# Side-chain replacements in a minibinder against a DUF937 protein

The starting design is an 84-residue minibinder that lays its second and third helices against a largely helical surface of a DUF937 domain-containing protein. Every structure and binding effect described here comes from computational prediction, and none is measured.

Target sequence: MFEKLFMLVKNNAGTAVIDNPAIPVKYHEAVINEASSSIIEVLKNQLETGKVKDLIKFFQFSGIYNNSLVTSIINKFANKLNNFYGIEPASAMLAANSLITPVMEELVKESKDAKNTDFGLSNFISKLSGNRTDMSGLVNQMMVA

Starting design: NDDDDERRRLKRLLTRLLRRLKRRILRRIRDDDDDDDPEAFARYADLASLAIFGFDNEMAEEEDDQDIDNLYFKVRLFRSLLRQ

Here is the predicted structure of the unmutated complex.
């Protein structure tokens, strides 16, 4: 579990989940966990399909609005809301956009903070790859080059 | 294999349906003169644009990389948008 990511999701879940009448109270905790899982799953797929450079570019240079990676996360989470929890499709998309967008914005901001060694980009990518030490070195080389 | 061929056939059918639904949504946005509630129309247009952007991104991927469960969800989503 990515503790910092989970806290970012929880901190942004107020309007999108907790105060959202479309999401039954009994599912609030599960939905918050599902948002974290959806982010991790999409980011891991980038690594597993050889798109590490695209992932690094996203964290270093991309805006999050109209971004294909962010949109993929939103769609994956919305699909889970609809398929697993029975949330109406348009409501699921609205909730997913309302939660995922600010979480990804904060995640990018946190990854750029030089003082946050636990959430620096190379450390985050290493955790996505299962704590492979070689991934941290590779990411650092790509960032300098 | 018969299962792989059926899955590819289903993806193509869903893609054709989604392209048709996308055109209908875009026509609604283009042709809808929302004199009554401009904020509701803006929210609808934003949500529809997000949904269509996600579909277009998936169509840029190779067919084997496309997830059929995501295509089914997009059909449900596009139909929901047309009902509003």
């Amino acid at each position: 579990m990515f503790e910092k990511l989970f806290m970012l999701v929880k901190n942004n879940a107020g309007t999108a989940v907790i105060d959202n009448p479309a999401i039954p109270v009994k599912y609030h905790e599960a939905v918050i966990n599902e948002a974290s899982s959806s982010i991790i799953e999409v980011l891991k797929n980038q690594l597993e399909t050889g798109k590490v450079k695209d992932l690094i570019k996203f964290f270093q240079f991309s805006g999050i609005y109209n971004n294909s990676l962010v949109t993929s996360i939103i769609n994956k989470f919305a699909n889970k809301l609809n398929n697993f929890y029975g949330i109406e499709p348009a409501s699921a998309m609205l909730a997913a956009n309302s939660l995922i967008t600010p979480v990804m914005e904060e995640l990018v901001k946190e990854s750029k903070d030089a003082k946050n060694t636990d959430f620096g980009l190379s450390n985050f990518i290493s955790k996505l790859s299962g704590n492979r030490t070689d991934m941290s070195g590779l990411v650092n080389q790509m960032m300098v080059a | 294999n018969d299962d792989d061929d059926e899955r590819r056939r289903l993806k193509r059918l869903l893609t054709r349906l989604l392209r048709r639904l996308k055109r209908r949504i875009l026509r609604r946005i283009r042709d809808d003169d929302d004199d009554d509630d401009p904020e509701a129309f803006a929210r609808y247009a934003d949500l529809a644009s997000l949904a269509i952007f996600g579909f277009d991104n998936e169509m840029a991927e190779e067919e084997d990389d496309q997830d059929i469960d995501n295509l089914y969800f997009k059909v449900r989503l596009f139909r929901s948008l047309l009902r509003q």

From binder helix 2, Leu47 packs against target Ala90 and Met93, and Leu50 against target Ile74, Met93 and Asn97. Further along, binder Phe53 covers target Asn66, Asn67, Ser68 and Thr71, while binder Asn57 rests on that same serine.

From helix 3, Phe73 lies across target Ala78, Asn79, Asn82, Pro89 and Met93, and Leu77 meets target Pro89, Ala90 and Met93. Binder Asn70, Arg76 and Ser80 form hydrogen bonds to target Asn79, Asn82 and Glu88, respectively.

Each trial makes replacements in the binder and is compared with the working design, the best one up to that point.

## The two helices and the amino terminus

The first trial combines Leu50Ala, Phe53Tyr and Arg83Lys, and is inferior by the score. Ala50 gives up the leucine's packing and only grazes the target. Tyr53 keeps the phenylalanine's contacts and adds a hydrogen bond to the backbone of target Asn66, while position 83 makes no lasting contact either way. The lost leucine bulk is the likeliest cause.

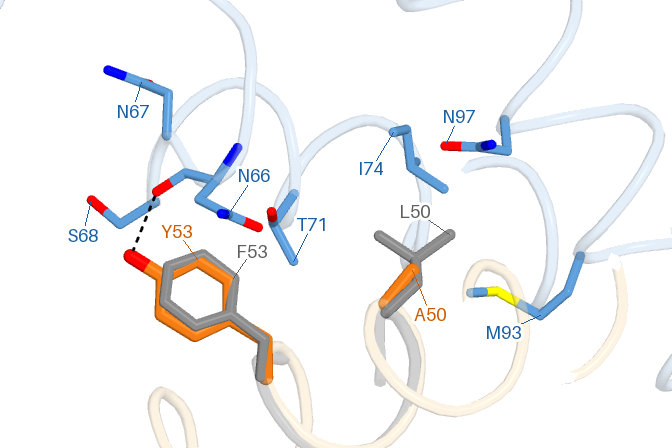
Phe53Tyr and Leu50Ala near target Asn66, Thr71, Ile74 and Met93, with old side chains in gray, new ones in orange and target residues in blue. Throughout, dashed lines are the polar contacts of just the one model drawn; the text goes by what most predictions agree on, which may be fewer bonds.

With Leu50Asn, Phe73Met and Arg76Gln, the design is far less likely to bind, by the model. No reliable placement on the target emerges. A packing leucine turns polar, a broad aromatic ring is removed, and the side chain reaching target Asn82 is shortened; any of these could contribute.

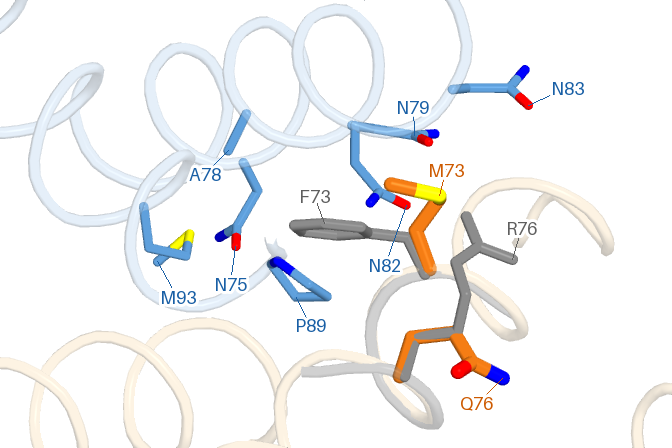
Phe73Met and Arg76Gln, overlaid on the working design's pose, near target Asn79, Asn82, Pro89 and Met93.

Leu50His, Leu77Ile and Gln84Lys together prove far inferior by the score, and the binding geometry is again uncertain. Both leucines previously touched target Met93, where a polar ring or a differently branched chain may fit poorly. Binder Gln84 had only brushed the target.

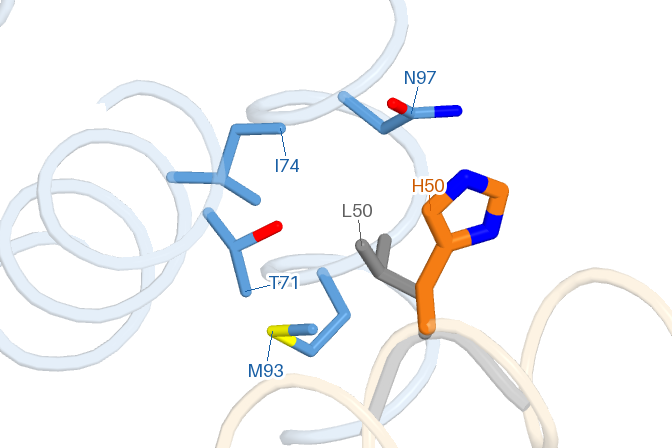
Leu50His, overlaid on the working design's pose, near target Thr71, Ile74, Met93 and Asn97.

Asn1Asp with Ala60Ser makes the design less likely to bind, by the model, and leaves its placement unresolved. Neither original residue holds a persistent contact with the target, so the contacts offer no explanation.

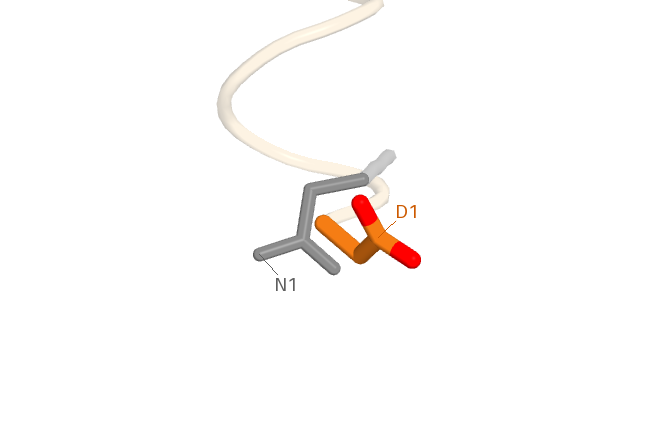
Asn1Asp, with no target residue near enough to be shown.

A trial of Asn70His, Phe73Met and Lys74Glu is far inferior by the score. It yields no dependable pose. The replacements alter the hydrogen-bond partner of target Asn79, remove the ring lying beside that residue, and reverse a charge near target Asn75. Their separate effects are unknown.

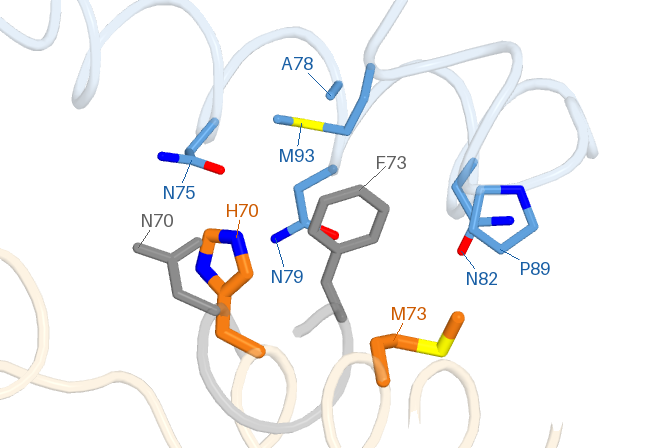
Phe73Met and Asn70His, overlaid on the working design's pose, near target Asn75, Asn79, Asn82 and Pro89.

## Helix 2 and its neighbouring loops

Leu47Phe, Asn57Thr and Arg76Glu give a design much less likely to bind, by the model, with no trustworthy docking arrangement. Phenylalanine may crowd target Ala90 and Met93, and glutamate cannot donate a hydrogen bond to target Asn82 as arginine can. Threonine also changes the shape presented to target Ser68.

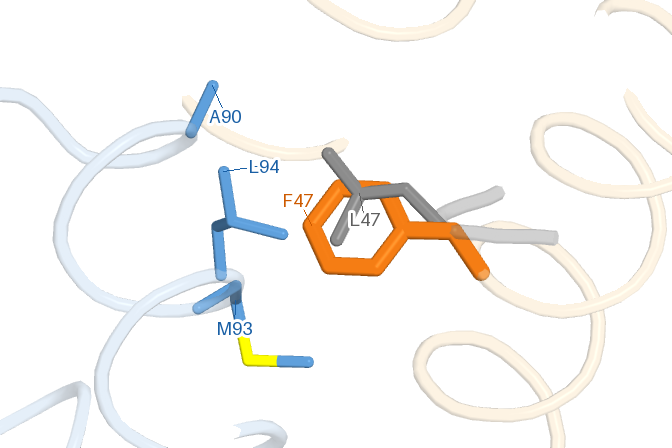
Leu47Phe near target Ala90, Met93 and Leu94.

Leu50Ile, tested alone, is inferior by the score. Isoleucine keeps the contact with target Asn97 but loses the packing on Ile74 and Met93. The two side chains are isomers, so shape seems to matter here: leucine branches farther from the backbone and apparently fills the site better.

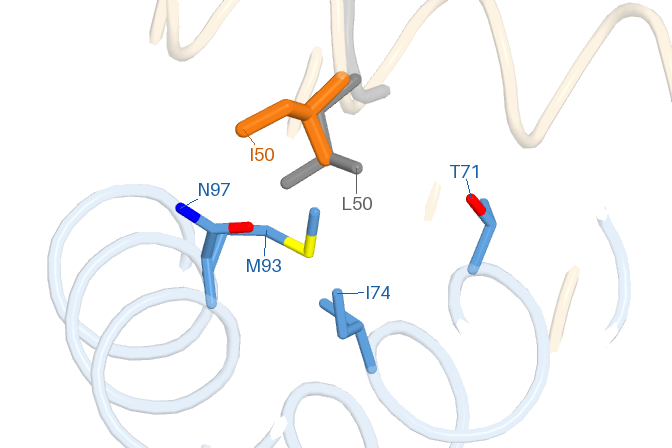
Leu50Ile near target Thr71, Ile74, Met93 and Asn97.

Asp32Ala, Phe53Glu and Gly54Ala leave the score about level. Glu53 only skims target Asn66, Asn67 and Thr71, where the ring had packed. Ala54 makes faint contacts, and position 32 has no regular target partner. The ring may be dispensable, although the other replacements could mask its loss.

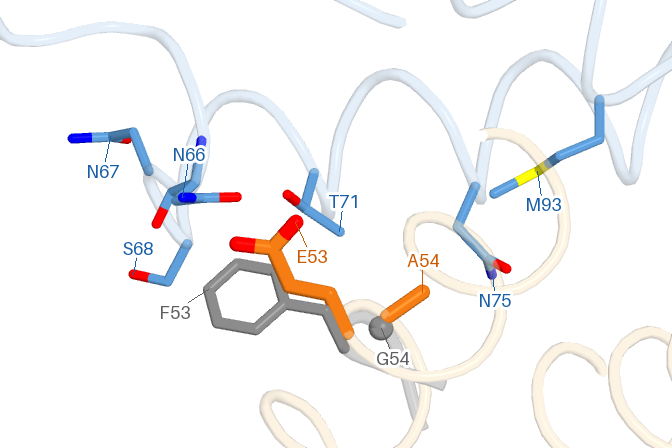
Phe53Glu and Gly54Ala near target Asn66, Asn67, Thr71 and Asn75.

With Phe53Arg alone, the design is about as likely to bind as before, by the model. Arginine packs against target Asn66 and hydrogen-bonds to it, but gives up the ring's other contacts. Binder Leu47 also gains packing on target Leu94. Gains and losses appear to balance.

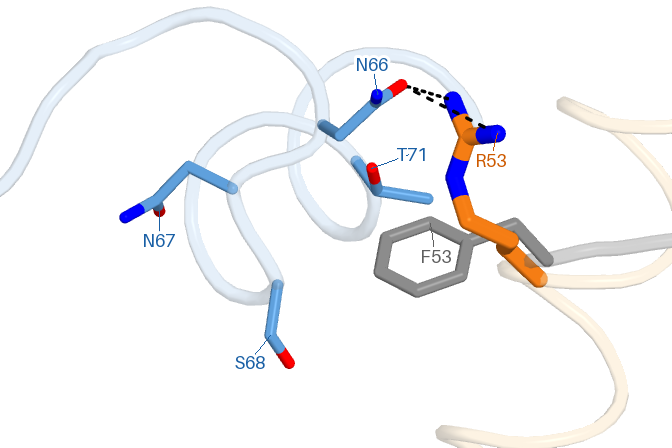
Phe53Arg near target Asn66, Asn67, Ser68 and Thr71.

The pair Asn57Val and Glu62Asp is superior by the score and becomes the working design. Val57 rests on target Ser68 as the asparagine did, and position 62 still lacks a stable contact. Elsewhere, binder Leu47 reaches target Leu94 and binder Lys74 hydrogen-bonds to target Asn75. A compact nonpolar side chain at 57 may seat the helix better, but neither replacement is isolated.

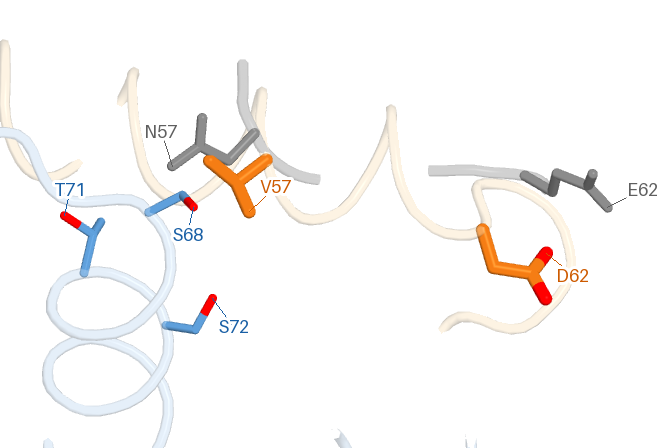
Asn57Val and Glu62Asp with target Ser68, Thr71 and Ser72.

Adding Phe53Arg, Met59Ala and Glu61Lys produces little change in the score. Arg53 and Lys61 hydrogen-bond to target Asn66 and Ser72, respectively, while position 59 stays out of steady contact. Binder Val57 gains packing on target Thr71, and binder Asp65 forms a salt bridge with target Lys51. Possibly offsetting this, helix 3 loses hydrogen bonds from Asn70 to target Asn79 and from Arg76 to target Asn83. The set is not kept.

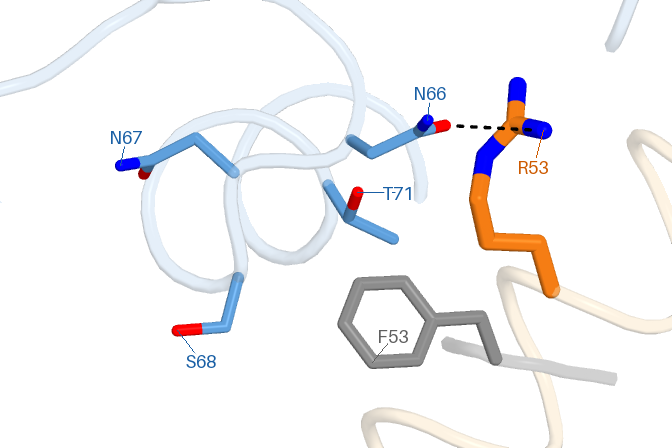
Phe53Arg beside target Asn66, Asn67, Ser68 and Thr71.

## Polar contacts between the binder and the target's asparagines

Asn70Lys, Arg76Asn and Ser80Thr make the design far less likely to bind, by the model. Its position on the target becomes uncertain. All three original residues form hydrogen bonds in the working design, to target Asn79, to Asn82 and Asn83, and to Glu88, respectively. Changing their length or branching probably disrupts that arrangement.

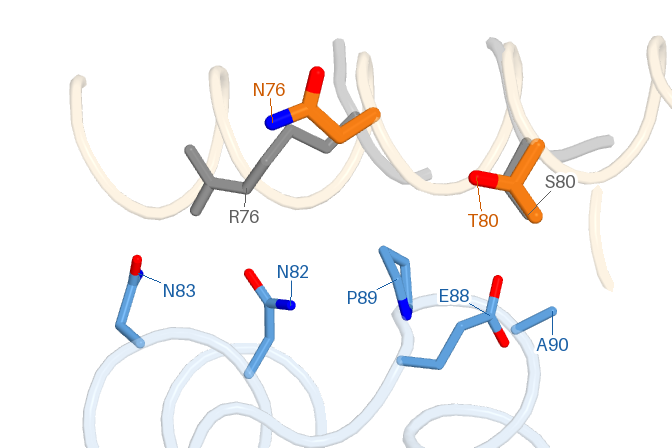
Arg76Asn and Ser80Thr, overlaid on the working design's pose, near target Asn82, Asn83, Glu88 and Pro89.

The combination of Gly54Ala, Glu61Lys and Lys74Asn is superior by the score, and all three are carried forward. Ala54 packs against target Asn75, which glycine hardly reached, and Asn74 preserves the hydrogen bond to that residue. Lys61 only brushes target Ser72. Binder Val57 gains packing on target Thr71, binder Asp67 a salt bridge with target Lys76, and binder Arg76 a hydrogen bond to target Asn79.

Alanine adds a methyl group and favors helix more than glycine does, which may help. It also appeared in an earlier neutral trial, however, so the credit belongs to the combination.

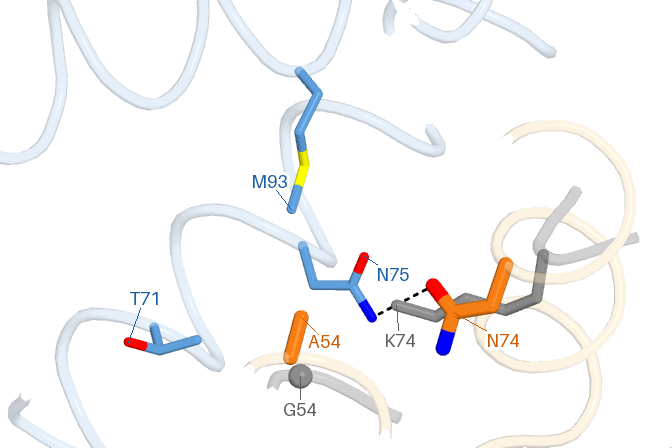
Gly54Ala and Lys74Asn near target Thr71, Asn75 and Met93.

## The loop before helix 3 and the two helical faces

Asp67Met leaves the design roughly as likely to bind, by the model, and is not retained. The salt bridge with target Lys76 disappears, and methionine finds no lasting partner. Binder Phe73 and Arg76 gain packing on target Asn75 and Pro89, respectively. Either the bridge contributes little or this packing compensates.

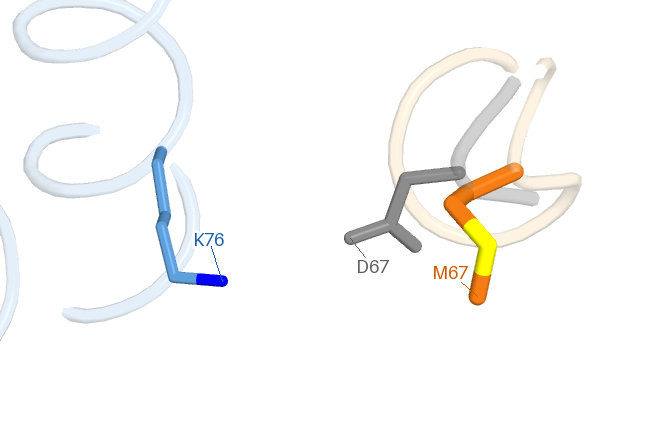
Asp67Met near target Lys76.

Phe73Ser with Arg76Asn is far inferior by the score, and no convincing complex is predicted. Serine is too small to cover target Ala78, Asn79, Asn82 and Pro89 as the ring does. Asparagine probably lacks the reach to bond with both target Asn79 and Asn82.

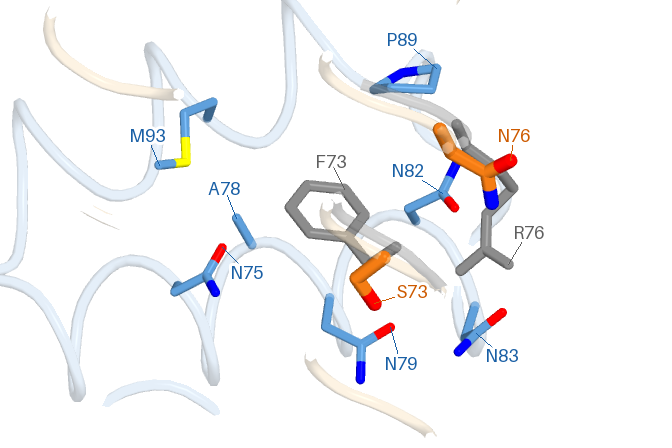
Phe73Ser and Arg76Asn, overlaid on the working design's pose, near target Ala78, Asn79, Asn82 and Pro89.

Ala51Ile and Leu77Tyr result in a design much less likely to bind, by the model, whose pose cannot be trusted. Both enlarge side chains beside target Met93, which Ala51 grazes and Leu77 packs against. Crowding is a plausible explanation.

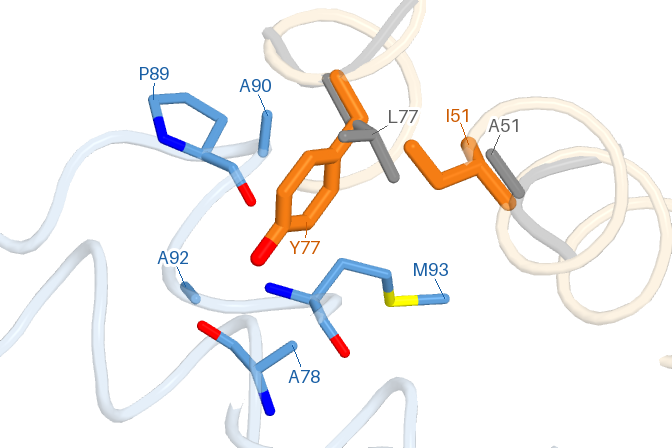
Leu77Tyr and Ala51Ile, overlaid on the working design's pose, near target Pro89, Ala90 and Met93.

For Val57Arg with Arg76Thr, the result is far inferior by the score, again without a settled pose. A long charged chain replaces the valine lying on target Ser68 and Thr71, while a short one replaces the arginine bonded to target Asn79 and Asn82. Either could be responsible.

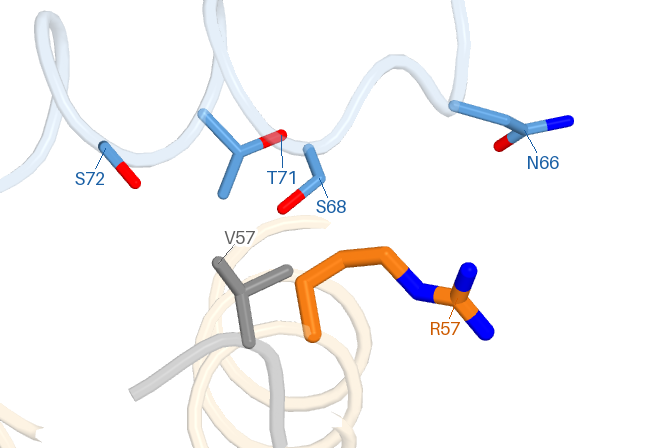
Val57Arg near target Asn66, Ser68, Thr71 and Ser72.

Phe53Arg, applied alone to the current working design, is more likely to bind, by the model, and is kept. In place of the ring's packing on target Asn66, Asn67 and Thr71, arginine hydrogen-bonds to both Asn66 and Thr71 while still packing on Asn66. Binder Asn70 also packs against target Asn75. The bond to Thr71 was absent from the two neutral trials with this replacement, suggesting that the intervening changes position the arginine better.

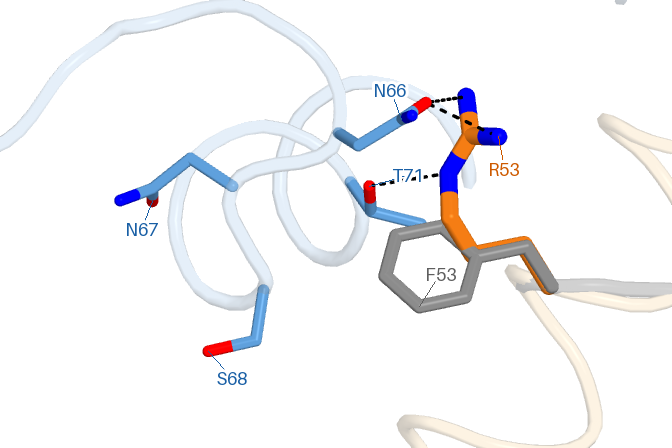
Phe53Arg with target Asn66, Asn67, Ser68 and Thr71.

## The resulting interface

This last variant is the best overall. It carries Phe53Arg, Gly54Ala, Asn57Val, Glu61Lys, Glu62Asp and Lys74Asn, has a confidently predicted interface, and is far superior to the starting design by the score.

Final design: NDDDDERRRLKRLLTRLLRRLKRRILRRIRDDDDDDDPEAFARYADLASLAIRAFDVEMAKDEDDQDIDNLYFNVRLFRSLLRQ

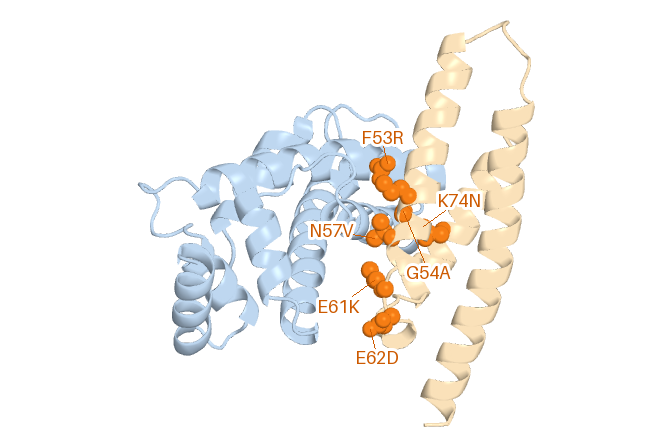
The final complex, with the target in pale blue, the binder in pale orange and the side chains that differ from the start as orange spheres.

The predictions favor a nonpolar core of binder Leu47, Leu50, Phe73 and Leu77 over the target surface around Pro89 and Met93. The evidence is most direct at position 50, where even isoleucine is inferior. At 76 they favor a long hydrogen-bond donor, arginine, reaching target Asn79 and Asn82. Every replacement at 47, 73, 76 or 77 accompanies a large predicted loss, though always alongside other changes.

Around this core, the preferred design has small nonpolar residues at 54 and 57 against target Asn75, Ser68 and Thr71, and Asn74 bonded to target Asn75. In that setting, arginine at 53 suits the polar groups of target Asn66 and Thr71. The binder's loop adds a hydrogen bond from Lys61 to target Ser72 and salt bridges from Asp65 and Asp67 to target Lys51 and Lys76, although Asp67 appears replaceable.

The predictions argue against shrinking or reshaping the core side chains, making them polar, adding bulk beside target Met93, or shortening binder Arg76.